# Fitting a minibinder to a deazaflavin-dependent oxidoreductase

The binder covers a mostly helical surface, where nonpolar side chains lie among polar and charged ones, on a deazaflavin-dependent oxidoreductase (nitroreductase family) from Crossiella.

Target sequence: MTYLSSANAAERTLTLAAGPERPKLTYHTDGDRLVVFAAVGGAPQHPNWFHEVLTHPEVTVELDGETFPAVAAVTTGPERYRIWSTAVRRTPALAEYQVRAGARTIPVITLRRREV

Starting sequence of the 72-residue minibinder: QEIYSEEAFLRAAELWARRNPGGPVAAMAQSLLAVRAAAEDDDDDDPEERRERKRHYRRLLRLFRRQLRRLQ

Predicted structure:
Amino acid sequence: MTYLSSANAAERTLTLAAGPERPKLTYHTDGDRLVVFAAVGGAPQHPNWFHEVLTHPEVTVELDGETFPAVAAVTTGPERYRIWSTAVRRTPALAEYQVRAGARTIPVITLRRREV
Amino acid sequence: QEIYSEEAFLRAAELWARRNPGGPVAAMAQSLLAVRAAAEDDDDDDPEERRERKRHYRRLLRLFRRQLRRLQ
């Protein structure tokens, strides 16, 4: 096993299994929850996997060689604002994605591991 | 088609972010304000990193003004 450098710490990814979709997503953390963004580089339309999450919030996460069930939740209001602001400070590209997305507000989604 | 001073634009963005936190304009304003705050933070920074944060802020401000005009 090889420890990855500080470059790996700057961008961490997980694979989210949501119905037929398996996007590889940059993630952040918020307490015991993982956080992902339906950013698609600022594309003007929500990705298909976001719609899958809305319909079926019970998803599967692959992270660091582990696979586990999780519950997805779309954040709104002050919770979204707090998480987004923190995320932009760490990953400034998110700000550009939101500007590029125009009329689309980029969803901010928490993933909470289901009890084992 | 109006040209806003940066100060007036930022004031409007702050008000919009507080009044309509769920909309796309609020999300853009919130993002701009966060990047501006990071660009103003001078603690123990490499001078080149400081310059990069300021350049990023200015680029984002230009993009936001352009997008706002397109949404109007």

All structures and effects on binding described here are computed, and none has been measured.

At the start, the binder's helix 2 lies along the target from Tyr81 to Gly102, while helix 3 meets target Pro92, Ala95, Glu96 and Val99. Each trial makes replacements in the best binder so far, called the parent sequence, and is judged against it.

## Where helices 2 and 3 meet the target

Does replacing Met28 with Leu, Ala37 with Arg and Phe64 with Met push affinity up or down? Down, by prediction, so the parent sequence stays. In the parent, Met28 rests against target Gln98, Val99 and Gly102, while Ala37 and Phe64 only graze target Arg89 and Val99, respectively. The variant cannot be placed reliably on the target. A poorer fit at position 28 or repulsion between the arginines could contribute, but no single replacement can be blamed.

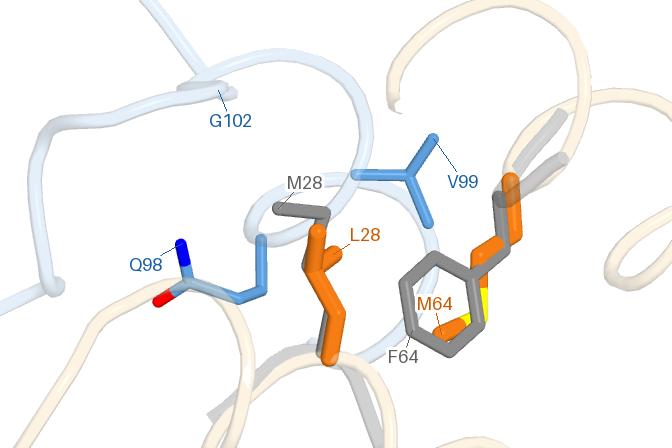
Met28 to Leu and Phe64 to Met near target Gln98, Val99 and Gly102, with old side chains gray, new ones orange and target residues blue. In every panel, a dashed line is a polar contact in that particular model; only those that persist from model to model count as bonds in the text.

If the Leu60 to Val variant were built, would it beat the parent sequence at binding? Yes, by a large predicted margin, and it becomes the parent. On helix 3, Leu60 touches target Ala95, Glu96 and Val99. Valine keeps only the Ala95 contact, while binder Ala34 gains one with target Ser85. The shorter side chain may let the helices settle more comfortably against the target.

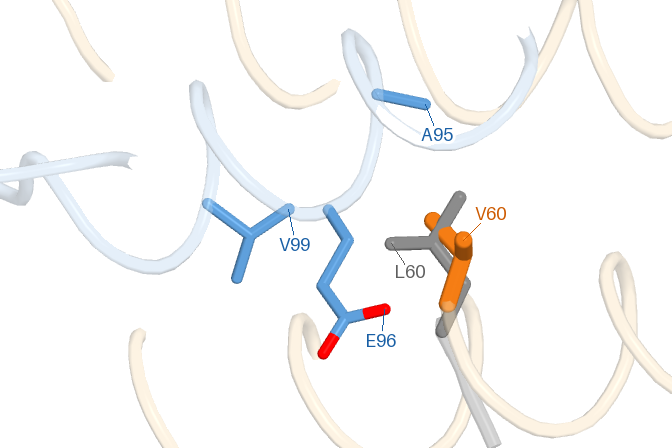
Leu60 to Val with target Ala95, Glu96 and Val99.

## Along helix 2

After Ser31 to Asn and Ala34 to Leu, how well does the binder bind? It is predicted to bind far less well, and the pair is dropped. Ser31 hydrogen-bonds to target Trp84 and sits against target Ala95, while Ala34 touches target Ser85 and Val88. Both replacements add bulk, so crowding is plausible, though the variant has no dependable pose to show it.

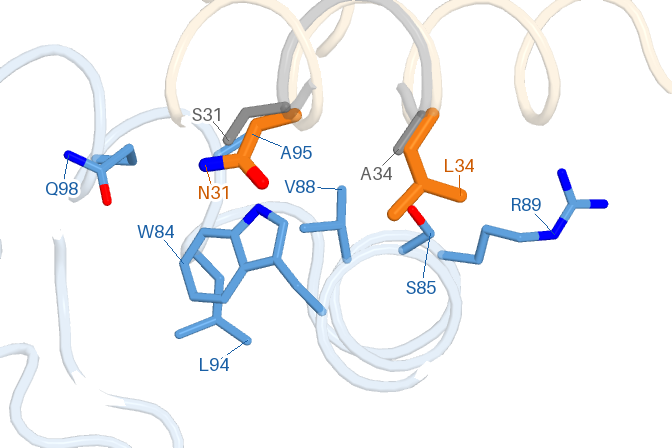
Ser31 to Asn and Ala34 to Leu, laid onto the earlier design's pose, with target Trp84, Ser85, Val88 and Ala95.

Is Val35 to Arg with Ala37 to Phe positive, negative or neutral for affinity? Strongly negative, as computed, so neither is kept. Val35 makes a nonpolar contact with target Val88, and Ala37 just brushes target Arg89. The variant's placement is uncertain. A long, charged arginine may suit that nonpolar contact poorly, but the bulky phenylalanine could also be responsible.

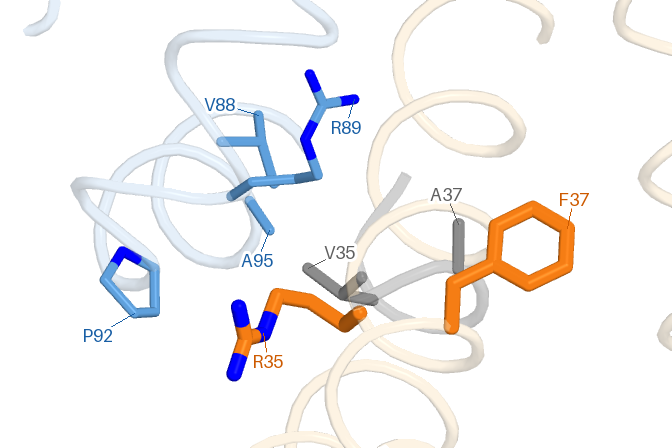
Val35 to Arg and Ala37 to Phe with target Val88, Arg89, Pro92 and Ala95.

Which way does Gln30 to Glu move affinity? The prediction is down, and the parent sequence stands. Both side chains lie against target Tyr81, and glutamate adds a salt bridge to target Arg80. That looks helpful, so the contacts do not explain the loss.

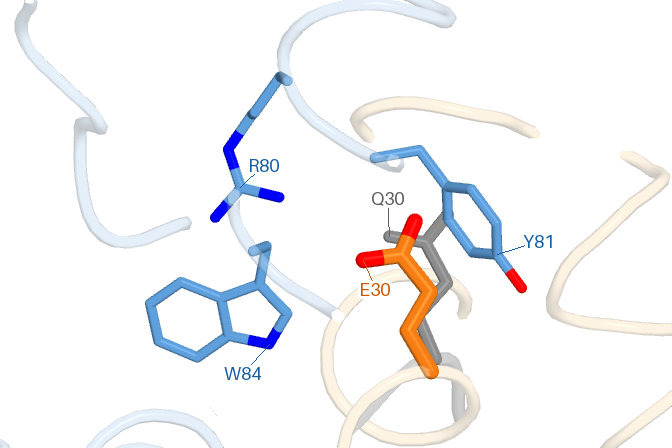
Gln30 to Glu with target Arg80, Tyr81 and Trp84.

Would Ala34 to Leu alone bind better than the parent sequence? It is expected to, and it is carried forward. Leucine touches target Ser85 and Val88 as alanine does, presumably covering them more fully. Elsewhere, binder His56 reaches target Tyr3, and binder Gln67 gains a hydrogen bond to the backbone of target Arg100. Binder Asp41 loses a salt bridge to target Arg89, and binder Val60 leaves target Ala95. This result points to Ser31 to Asn as the likely problem in the earlier pair.

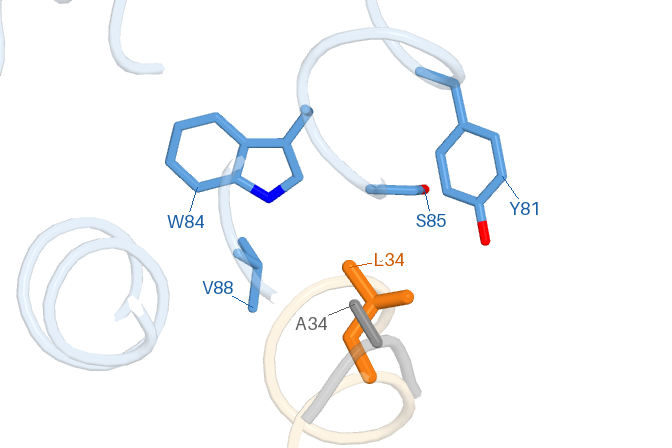
Ala34 to Leu with target Tyr81, Trp84, Ser85 and Val88.

How well does the binder hold on after Ala38 to Met? About as well as before, by prediction, so the parent is unchanged. Alanine has no lasting contact, whereas methionine reaches target Tyr3, Val88, Arg89 and Pro92. Touching more of the target brings no clear benefit here.

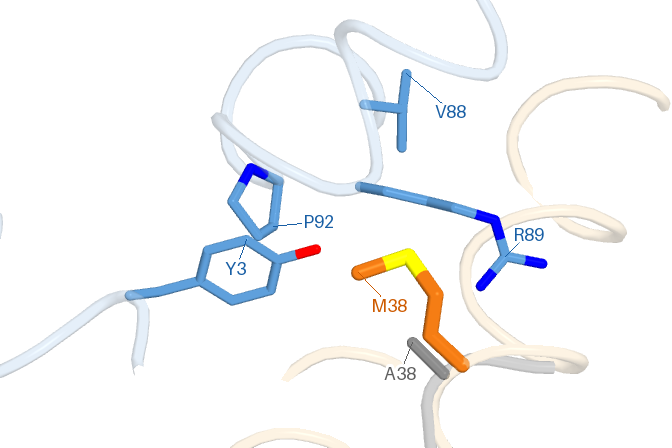
Ala38 to Met with target Tyr3, Val88, Arg89 and Pro92.

How would you rate Trp16 to Tyr, Leu33 to Met and Ala38 to Met together? The computed effect on affinity is positive, and all three enter the parent sequence. Met38 again meets target Tyr3, Val88, Arg89 and Pro92. Positions 16, on helix 1, and 33 make no steady target contact before or after. On helix 3, Glu49 gains hydrogen bonds to the backbone of target Tyr3 and Leu4, and binder Glu52 settles against that tyrosine. Since Met38 alone makes little difference, one or both of its companions may help by adjusting how the binder's helices sit.

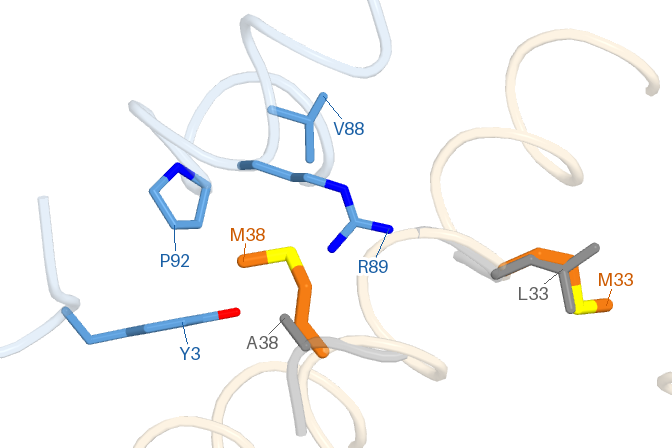
Ala38 to Met and Leu33 to Met with target Tyr3, Val88, Arg89 and Pro92.

Do Ala29 to Val and Gln30 to Glu raise or lower affinity? They are predicted to raise it, and both are kept. Position 29 has no steady target contact with either side chain. Glu30 stays against target Tyr81 and forms the salt bridge to target Arg80, while binder Leu34 now also touches Tyr81. Glutamate alone is unfavorable in an earlier parent, so the gain may depend on Val29 or on the replacements adopted in between.

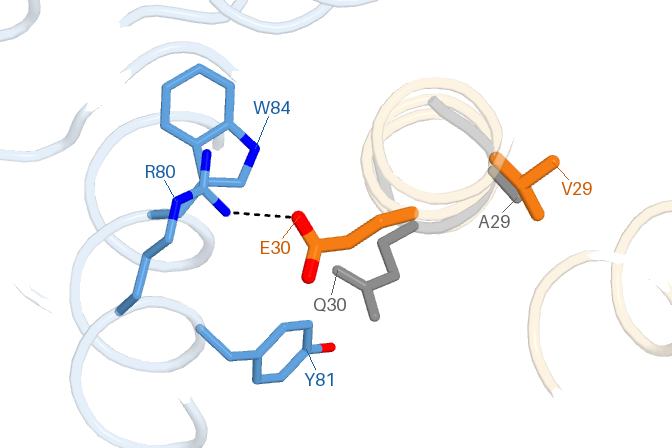
Gln30 to Glu and Ala29 to Val with target Arg80, Tyr81 and Trp84.

## Across both contact helices

Would a variant with Leu34 to Ser, Val60 to Leu and Leu63 to Tyr outdo the parent? No, its predicted binding falls far short, and it is set aside. In the parent, Leu34 covers target Tyr81, Ser85 and Val88, Val60 meets target Glu96 and Val99, and Leu63 meets target Val99 and Arg100. No trustworthy pose emerges for the variant. Giving up two earlier gains probably hurts, while the tyrosine's share is unknown.

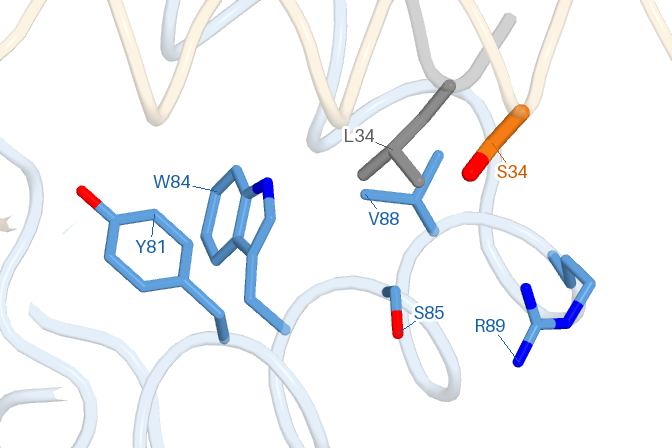
Leu34 to Ser with target Tyr81, Trp84, Ser85 and Val88.

How does binding fare after Met38 to Tyr, His56 to Asn and Gln67 to Ile? It is modelled as weaker, so the parent stays. Tyr38 keeps target Val88 and Arg89 and hydrogen-bonds to the backbone of target Ser85, but loses target Tyr3 and Pro92. His56 also rests on those last two, whereas asparagine only skims Pro92. Ile67 still touches target Val99, but its side chain cannot make glutamine's hydrogen bonds to the backbone of target Val99 and Arg100. Helix 3 also loses packing on target Thr2, Tyr3 and Leu4. Any of these losses could matter.

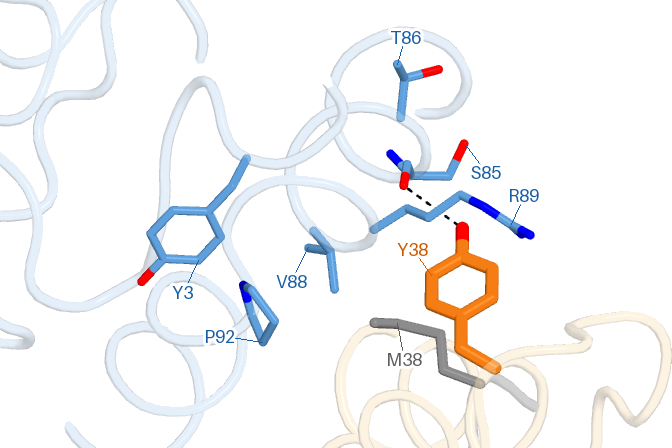
Met38 to Tyr with target Tyr3, Ser85, Val88, Arg89 and Pro92.

## Around the target's amino terminus

Are Glu48 to Ile and Glu52 to Met positive, negative or neutral for affinity? About neutral, as computed, and neither is adopted. Position 48 touches target Leu4 either way, and position 52 keeps target Tyr3 but loses Leu4. These glutamates seem to offer mainly packing, which uncharged side chains can also supply.

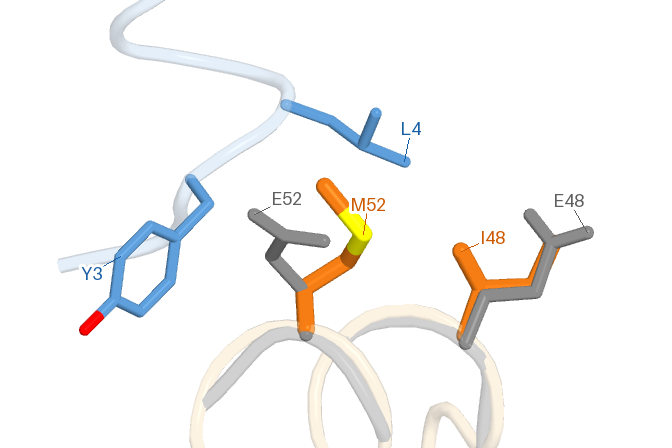
Glu52 to Met and Glu48 to Ile with target Tyr3 and Leu4.

Would you expect Glu30 to Arg with Glu49 to Phe to send affinity up or down? The prediction is sharply down, and the parent is retained. Arg30 still touches target Tyr81, but the salt bridge to target Arg80 is gone. Glu49 lies against target Thr2, Tyr3 and Leu4, hydrogen-bonding to Thr2 and to the backbone of the other two, and phenylalanine keeps none of this. Binder Leu34, Glu48 and Glu52 also lose contacts, though binder Leu63 and Gln67 gain some. The lost polar interactions probably matter, but the two sites cannot be separated.

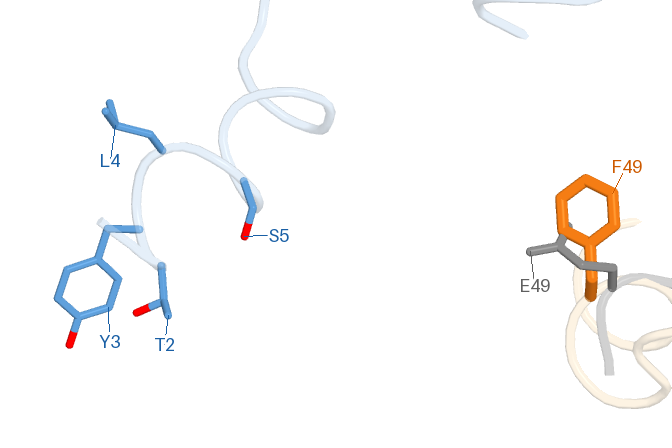
Glu49 to Phe with target Thr2, Tyr3, Leu4 and Ser5.

If built, would Met38 to Ala with Glu52 to Phe beat the parent sequence? Probably not, as their predicted binding is about even, and the parent stays. Ala38 gives up methionine's packing and only brushes target Arg89. Position 52 trades target Tyr3 and Leu4 for target Pro92, and binder Glu49 and His56 lose some packing nearby. Binder Asp41 regains its salt bridge to target Arg89, which may help offset the losses.

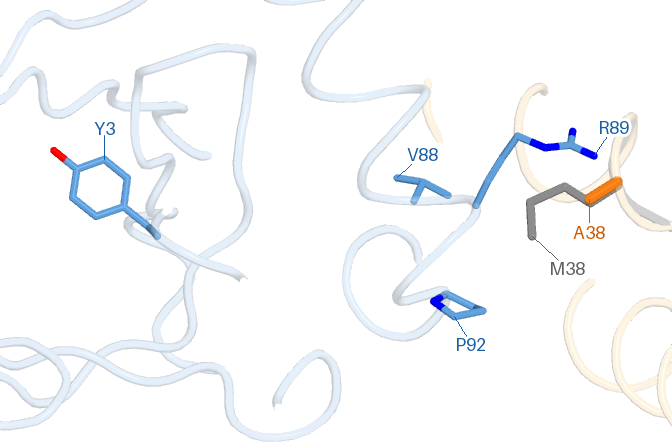
Met38 to Ala with target Tyr3, Val88, Arg89 and Pro92.

## Beside target Val99 and Trp84

After Gln67 to Phe, how well does the binder bind? Less well, by prediction, so glutamine stays. Gln67 touches target Val99 and hydrogen-bonds to the backbone of target Val99 and Arg100, whereas phenylalanine rests on target Gly102. Binder Val60 and Leu63 lose contact with target Val99 and Arg100, respectively. New contacts form with target Tyr3 and Glu96, but apparently do not make up for the lost hydrogen bonds and packing.

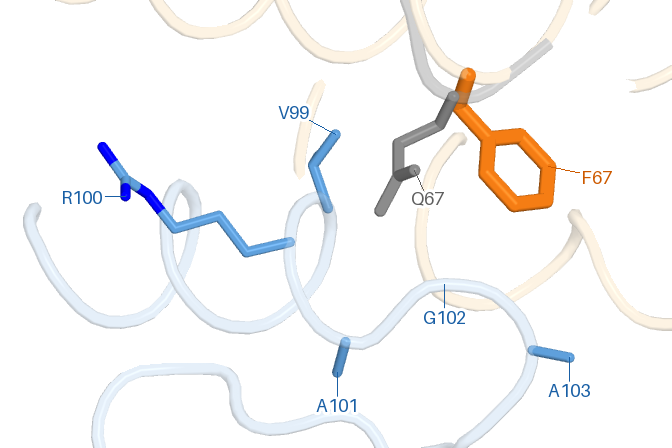
Gln67 to Phe with target Val99, Arg100 and Gly102.

Is Ser31 to Glu a gain, a loss or neither for affinity? It is a large predicted loss, and serine is kept. Glutamate preserves the hydrogen bond to target Trp84 and the contacts with target Ala95 and Gln98, and adds packing on target Trp84 and Val99. However, the binder shifts: its Ala27 and Met28 lose contacts, and its Arg53 comes close to the like charge of target Arg89. The site probably has too little room for a longer, charged side chain.

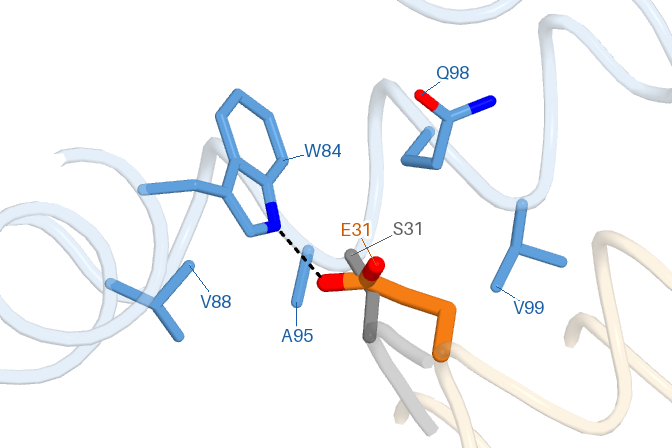
Ser31 to Glu with target Trp84, Ala95, Gln98 and Val99.

## The whole interface

The best design carries Trp16 to Tyr, Ala29 to Val, Gln30 to Glu, Leu33 to Met, Ala34 to Leu, Ala38 to Met and Leu60 to Val. It is predicted to bind far better than the starting design, and its interface is modelled with confidence.

Its sequence is: QEIYSEEAFLRAAELYARRNPGGPVAAMVESLMLVRAMAEDDDDDDPEERRERKRHYRRVLRLFRRQLRRLQ

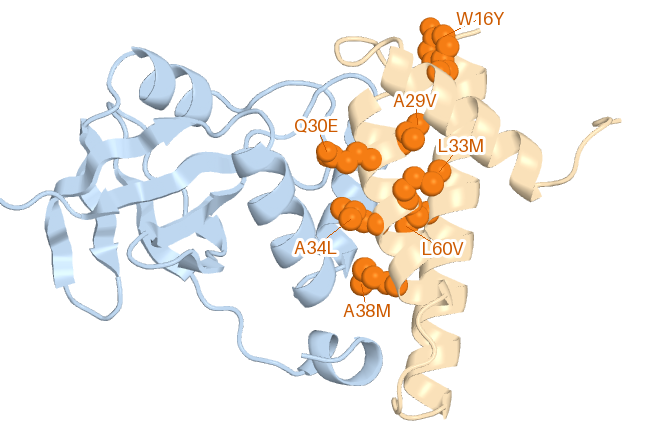
The whole final complex, with the target pale blue, the binder pale orange and side chains that differ from the start as orange spheres.

The predictions favor nonpolar side chains sized to their sites: leucine at binder position 34, over target Tyr81, Ser85 and Val88, and compact valine at 60, beside target Glu96 and Val99. Each helps as a single replacement. They also favor a small serine at 31 facing target Trp84, and glutamine at 67 to hydrogen-bond to the target backbone.

Glutamates at binder positions 30 and 49 appear to suit target Arg80 and the target's amino terminus, though their support comes only from combined replacements, as does that for binder Tyr16, Val29 and Met33. Positions 38, 48 and 52 look more tolerant.

The predictions argue against larger side chains at 31, nonpolar ones at 67, arginine at 35 paired with phenylalanine at 37, and giving up the glutamates at 30 and 49 together.